The target is a thioredoxin domain-containing protein from Syntrophobacteraceae.

Target sequence: MKKVRPLNVAGRKVGVVGLDELLEERGRELAQLPPEAARKEMLEALSRDNYIPAGVRDAYGEAFYRELLRFAGLPVPTDDQAEPTVVILGPGCAQCDNLERTVLEILNQEGLQAVVEHVRDPAAIGEMGIVAVPALMVGRRVLFAGRVPPKGQVRKLLLSALGPSGSHGDER

Starting binder sequence: RKRKRYRVFSLNLFLKKDESKEQIKKAFNQVKEAIKNGYFVLIDKDEDGNIIFSMYKKEEEVQ

The predicted pose of the binder on its target:
């Protein structure tokens, strides 16, 4: 079974098929090539199992090359597109699971990129300063706690908290 | 007592309308492999006819 590896490419988190296997099999060899040659080889190898649109082929090549450098233990150019974290807090009750689904739907519908975490352990929830669940946070900002607002309000709160990063040009 | 944390990963695949048959096959291959890797998939279409695959996976963090 080929692994699917999440990569940030052209403002989107994409699932790349076969990258881990390529690195395990040819990574040392590829790391010895000039950068342009390594990118070309990786693009050719991975294009067999991955949809790589022509307009973003260079961005894919750059993302693949960063992973090659990381595999080889070489210095990796900084990627400034760190994703914000959305945290859902609550034990595995139906309201908390519904909130998780609602958040994922909103992120998809609005084209927003974020890491979603669900913290279920009451001790961990308390350590984060949350005394009422279900709760929703972005970074350290509590959007609500104790009562889940209607979906439209949840969307408004998420857009407000994530809006500065929403201009990644990935609406296509 | 065990702490249970989940990370939910969201992946997007944006398939442009009017792509070649060969490119469409690659997009569906990625979706198929994501399903095998435990992702749930939602499919949507934008106003221009492009297909958006949104793939979600829960992974437990070991505590």
């Amino acid at each position: 079974m080929k692994k699917v590896r999440p990569l940030n490419v052209a403002g989107r988190k994409v699932g790349v098929v076969g990258l881990d296997e390529l690195l395990e099999e040819r990574g040392r060899e590829l790391a010895q090539l000039p950068p342009e040659a390594a990118r070309k080889e990786m693009l050719e190898a991975l294009s067999r199992d991955n949809y790589i649109p022509a307009g973003v082929r260079d961005a894919y090549g750059e993302a693949f090359y960063r992973e090659l450098l990381r595999f080889a233990g070489l210095p990796v150019p900084t990627d400034d597109q760190a994703e914000p974290t959305v945290v859902i807090l609550g034990p595995g009750c139906a309201q908390c699971d519904n909130l998780e689904r609602t958040v994922l739907e909103i992120l998809n519908q609005e084209g927003l990129q974020a890491v979603v975490e669900h913290v279920r352990d009451p001790a961990a929830i308390g350590e984060m300063g949350i005394v009422a669940v279900p709760a929703l946070m972005v970074g350290r900002r509590v959007l609500f706690a104790g009562r889940v607002p209607p979906k439209g309000q949840v969307r408004k709160l998420l857009l407000s908290a994530l809006g500065p990063s929403g201009s990644h040009g990935d609406e296509r | 007592r065990k702490r249970k944390r989940y990370r939910v990963f969201s992946l997007n695949l944006f398939l442009k309308k009017d792509e070649s048959k060969e490119q469409i096959k690659k997009a569906f291959n990625q979706v198929k492999e994501a399903i095998k890797n435990g992702y749930f998939v939602l499919i949507d279409k934008d106003e221009d006819g492009n297909i958006i695959f949104s793939m979600y996976k829960k992974e437990e963090e070991v505590q």

All structures and effects on binding reported here come from computation, not from measurement.

## Mutant 1: K2R + I52R

The binder carrying K2R + I52R is predicted to bind better than the starting design. Neither original residue has a steady contact with the target. R2 only grazes target H118, whereas R52, on strand 3, lies against target Q109 and hydrogen-bonds to its backbone, despite the nearby positive charge of target R155. Binder F14 also gains contact with target E110. The long polar side chain of R52 may help, although neither mutation is tested alone. Both are carried forward.

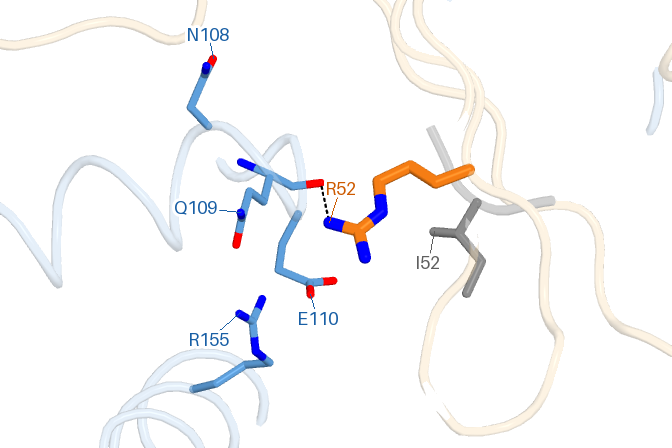
I52R beside target N108, Q109, E110 and R155, with the old side chain in gray, the new one in orange and target residues in blue. These views use one predicted model apiece and draw its polar contacts as dashes; the text goes by what most predictions agree on, which may be fewer bonds.

## Mutant 2: N29Y

N29Y scores about level with the best design so far. On binder helix 1, the asparagine hydrogen-bonds to the backbone and side chain of target D49, while the tyrosine rests against target V17 and D49. The added packing may offset the lost hydrogen bonds. N29 is retained.

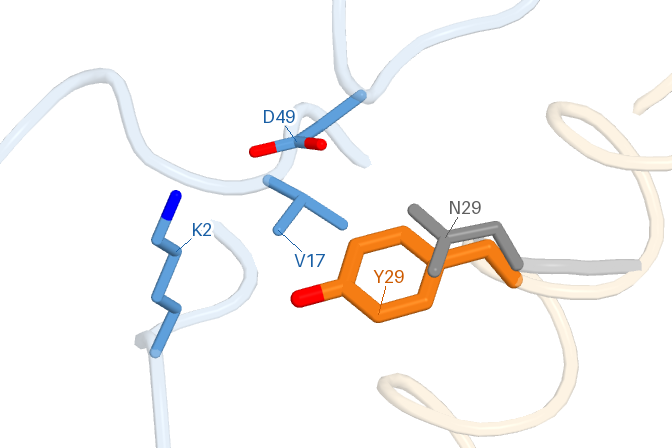
N29Y with target K2, V17 and D49.

## Mutant 3: F14S + E33R

With F14S + E33R, the binder is predicted to bind worse than the best design so far. F14 lies against target R12 and E110, but the small serine only brushes target Y51 and P53. R33 preserves the glutamate's contact with target V17, while binder K26 loses packing against target S47 and N50. Either the missing ring or the charge reversal could be responsible, and neither mutation is kept.

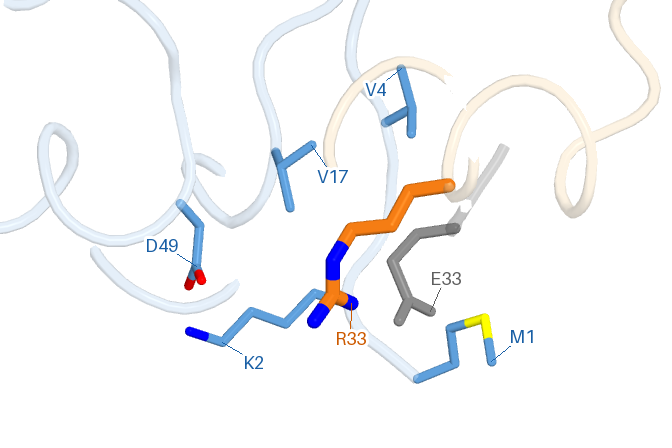
E33R near target K2, V4, V17 and D49, with the old binder overlaid on the new pose.

## Mutant 4: V8I

V8I scores below the best design so far. The valine, on strand 1, contacts target L107 and G111, and its backbone hydrogen-bonds to target Q113. Isoleucine exchanges these for contact with target L104, and binder N12 and F14 lose packing farther along the strand. Even an extra methyl group appears to alter how the strand sits, and V8 stays.

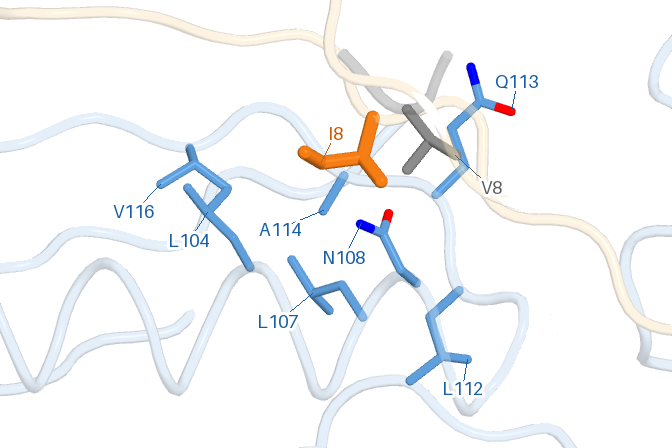
V8I among target L104, L107, Q113 and V116.

## Mutant 5: E19L

E19L is predicted to bind far worse than the best design so far and is discarded. The glutamate, in a binder loop, both touches and hydrogen-bonds to target Y51. Leucine cannot supply that side-chain bond, which suggests that a polar group matters here. The mutant cannot be placed reliably on the target, so its contacts are unknown.

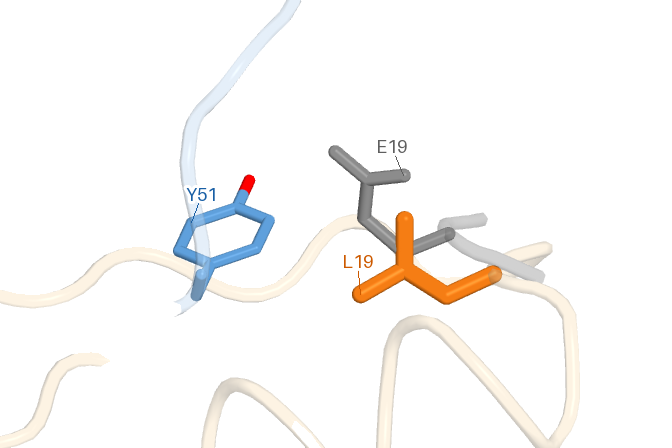
E19L beside target Y51, with the mutant overlaid on the earlier design's pose.

## Mutant 6: K4E + I43T

The pair K4E + I43T scores above the best design so far. Loop position 4 gives up a salt bridge with target E100 and forms backbone-to-backbone hydrogen bonds with target R120 and D121, despite sharing a negative charge with D121. On strand 2, where I43 has no steady contact, the backbone of T43 bonds to target N108.

The binder also shifts. Its R5 meets target V119, and its Y6 contacts target E100 and pairs with the backbone of target H118, while its R3 and R7 lose salt bridges. Backbone pairing plausibly outweighs the lost charge pairs, but the mutations' contributions cannot be separated. Both are carried forward.

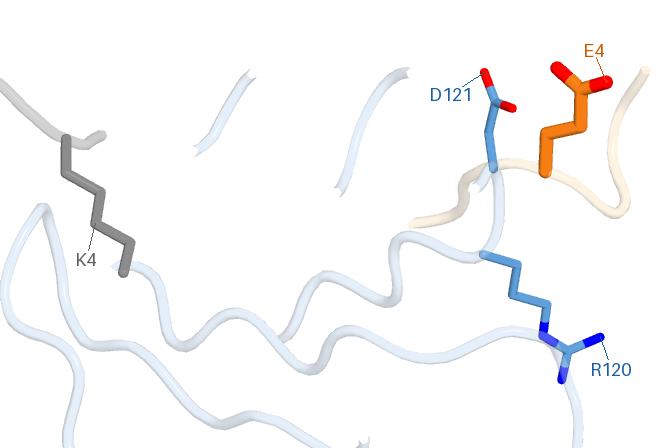
K4E beside target R120 and D121, with the old binder overlaid on the new pose.

## Mutant 7: S10L

Relative to the best design so far, S10L is predicted to bind worse. The serine on strand 1 only skims target K13 and A114, whereas leucine settles against target L107 and N108. However, binder E4 and Y6 lose their backbone pairing with target D121 and H118, respectively. The bulkier side chain seems to gain local packing at the expense of the strand's alignment. S10 is retained.

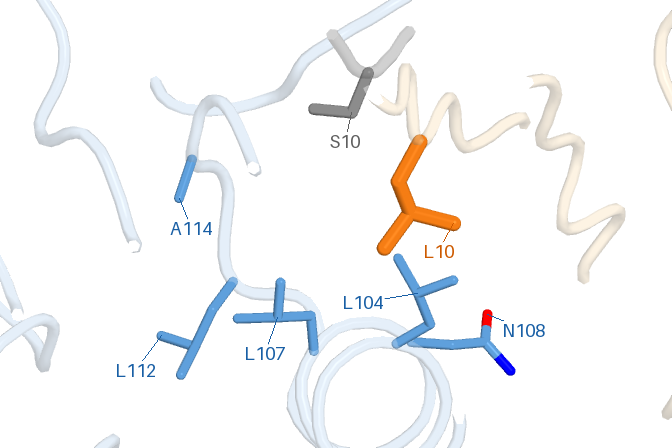
S10L with target L104, L107, N108 and A114.

## Mutant 8: A27S + T43K

A27S + T43K scores far below the best design so far and is dropped. Beforehand, A27 on helix 1 sits against target Y51, and the backbone of T43 bonds to target N108. A hydroxyl beside the ring or a long charged side chain on strand 2 might be disruptive, but the mutant yields no dependable model of the complex to distinguish them.

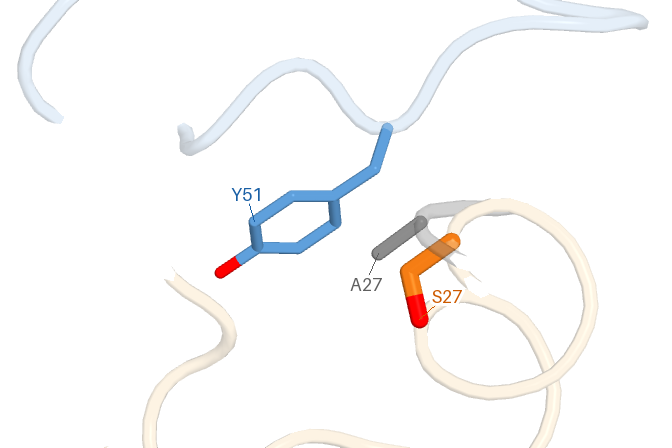
A27S beside target Y51.

## Mutant 9: E4N + K26H

Together, E4N + K26H give a mutant predicted to bind far worse than the best design so far. N4 pairs with the backbone of target H118 instead of R120 and D121, and binder Y6 loses its hydrogen bond to target R120. On helix 1, H26 preserves the lysine's contacts with target S47, R48, N50 and Y51. Altered pairing or loss of the lysine's charge could underlie the decline. Neither mutation is kept.

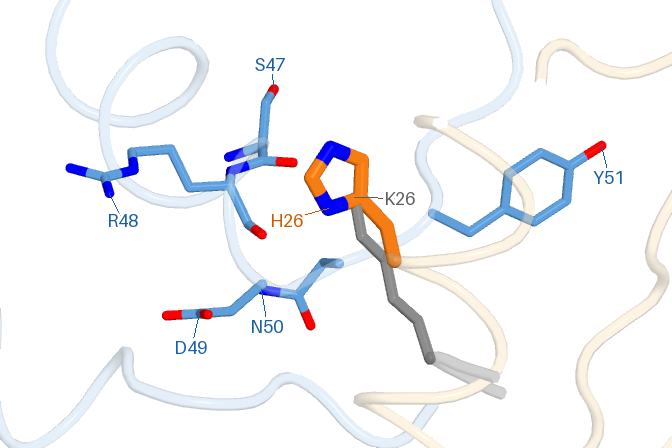
K26H with target S47, R48, D49, N50 and Y51.

## Mutant 10: D44S

D44S is predicted to bind better than the best design so far. The aspartate on strand 2 simply rests against target Q109. Serine keeps that contact and hydrogen-bonds to target N108 through both backbone and side chain, and the backbones of binder L42 and R52 also gain bonds to N108. A small, neutral hydroxyl side chain probably lets the sheet fit more closely around this asparagine. D44S is carried forward.

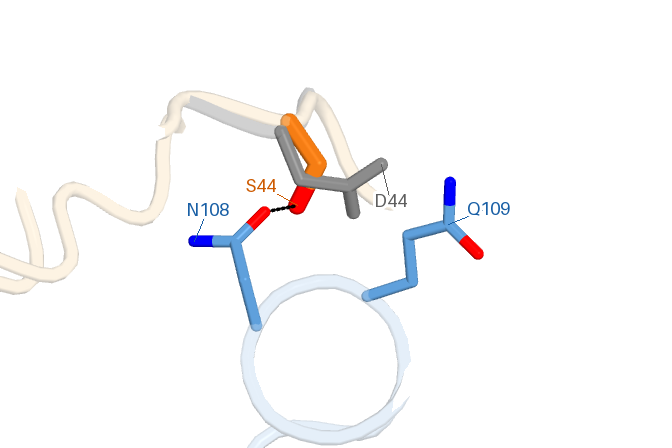
D44S beside target N108 and Q109.

## Mutant 11: Y39F + R52K

The Y39F + R52K mutant scores far below the best design so far. Loop position 39 loses only a glancing contact with target P6. R52 hydrogen-bonds to target N108 and Q109 and lies against target G111, whereas lysine makes only faint contacts in that region. Binder N37 also loses contacts with target K3 and V4. Positive charge alone may not replace arginine's hydrogen-bonding reach, although Y39F could contribute. Both are discarded.

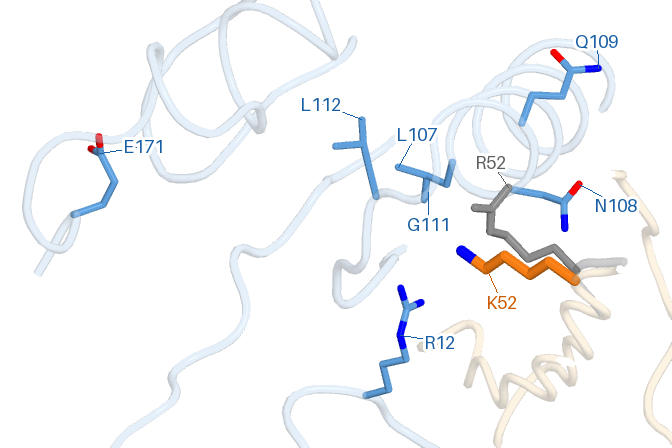
R52K among target L107, N108, Q109, G111 and L112.

## Mutant 12: R7L + S54D

R7L + S54D is predicted to bind far worse than the best design so far. On strand 1, leucine still touches target E117 but lacks the arginine's salt bridge to it and its contact with target V115. On strand 3, D54 hydrogen-bonds to target N108, as serine does. Elsewhere, binder F9 loses target V115, and the binder's N12 side chain loses bonds to target K13 and Q113. Both the missing salt bridge and the added negative charge may cost something, and neither mutation is retained.

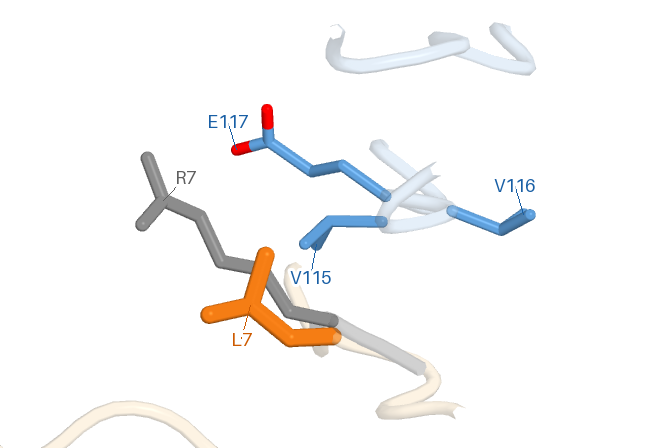
R7L with target V115, V116 and E117.

## Mutant 13: S44M + S54D

With S44M + S54D, the binder scores below the best design so far. Methionine forfeits the hydrogen bonds from S44 to target N108 and hardly reaches target N108 or Q109, while D54 again keeps its N108 bond. Binder F9 and N12 suffer the same losses as in mutant 12, which may implicate the shared S54D, though it is not tested alone. Both serines stay.

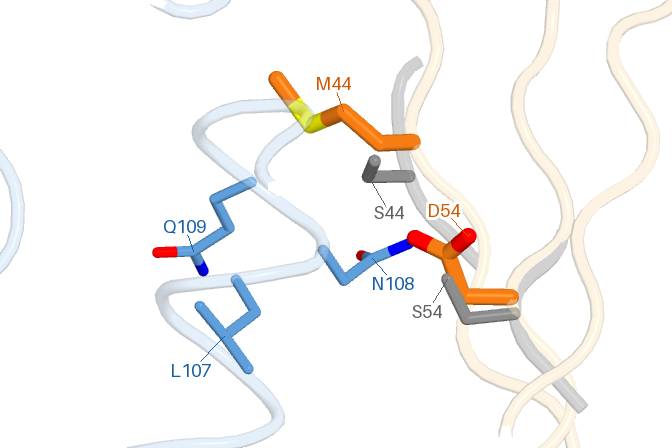
S44M + S54D beside target L107, N108 and Q109.

## Mutant 14: K26D

K26D scores far below the best design so far and is rejected. The lysine hydrogen-bonds to the backbone of target S47 and lies along target R48, N50 and Y51, but aspartate holds no lasting contact. The binder shifts, and its L11 leaves target P6 and V14. Taken with the mutant containing K26H, this suggests a preference for a long, positively charged side chain.

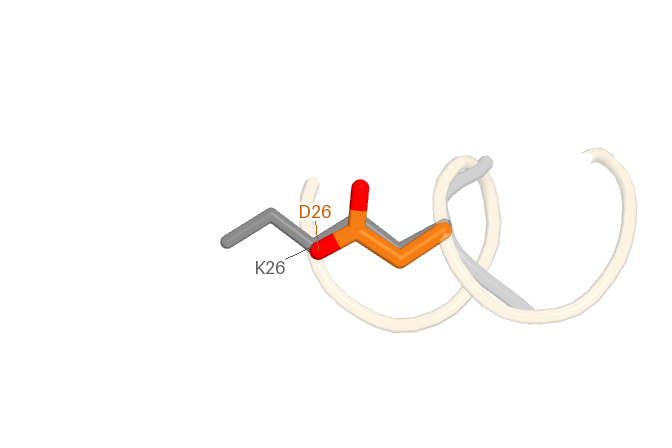
K26D, with the old binder overlaid on the new pose and no target residue near enough to be drawn.

## Mutant 15: N12W + K26E

The combination N12W + K26E is predicted to bind far worse than the best design so far. On strand 1, N12 hydrogen-bonds to target R12, K13 and Q113, a network that bulky tryptophan is unlikely to reproduce. K26E again reverses the charge beside target S47 to Y51. No reliable bound arrangement emerges, so both explanations remain tentative. Neither mutation is kept.

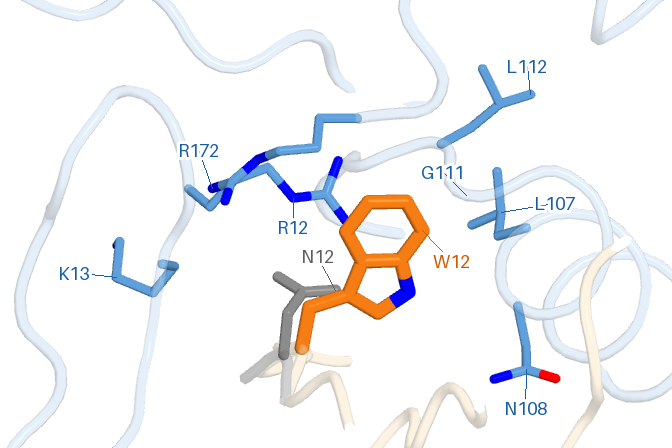
N12W near target R12, K13 and G111, with the mutant overlaid on the earlier design's pose.

## Mutant 16: V8S + Y56F

V8S + Y56F scores below the best design so far. S8 keeps the backbone pairing with target V116 but loses the valine's contact with target L104. On strand 3, F56 still touches L104 but lacks the hydroxyl that bonds to its backbone, and binder R52 loses its bond to target Q109. Either mutation could loosen the fit against this target helix, and both are dropped.

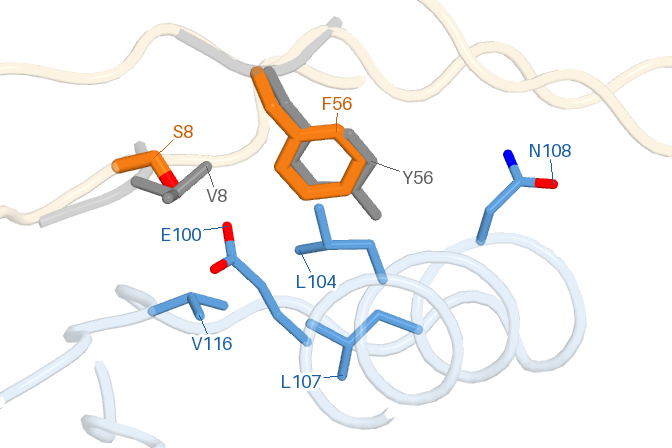
V8S + Y56F with target E100, L104, N108 and V116.

## The resulting design and the target's preferences

The overall best design is mutant 10, which carries K2R + K4E + I43T + D44S + I52R and is predicted to bind far better than the starting design.

Final binder sequence: RRRERYRVFSLNLFLKKDESKEQIKKAFNQVKEAIKNGYFVLTSKDEDGNIRFSMYKKEEEVQ

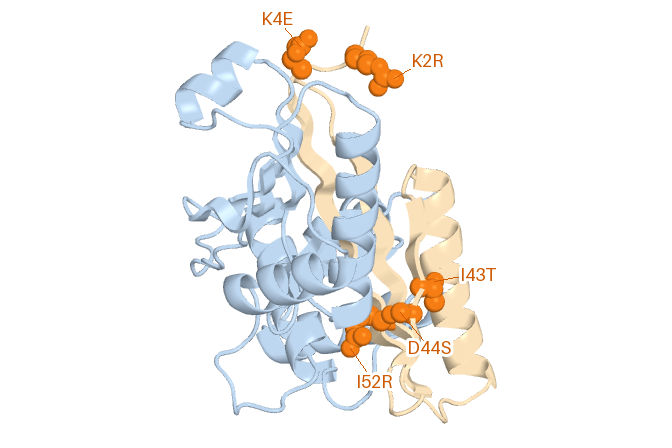
The whole final complex, with the target in pale blue, the binder in pale orange and side chains that differ from the start as orange spheres.

The predictions favor a binder whose backbone pairs with the target's: positions 4, 6 and 8 along target V116 to D121, and position 12 with target K13. The favored side chains here are tyrosine at 6, arginines at 5 and 7 for target E117, a compact valine at 8 for target L104, a small residue at 10 and a hydrogen-bonding asparagine at 12.

Around target Y51, the favored design offers nonpolar L13, L15 and A27, a hydrogen-bonding glutamate at 19 and a long, positive lysine at 26. Against target L104, N108 and Q109, it presents leucine at 42, small hydroxyl side chains at 44 and 54, arginine at 52 and tyrosine at 56.

Single mutations argue against extra bulk at binder positions 8 and 10, leucine at 19, and aspartate at 26 or 44. Paired mutations caution, less conclusively, against replacing binder R7, N12, F14, A27, R52, S54 or Y56. Overall, the predictions favor adding hydrogen bonds around target N108 while leaving the backbone pairing and the contacts around target Y51 intact.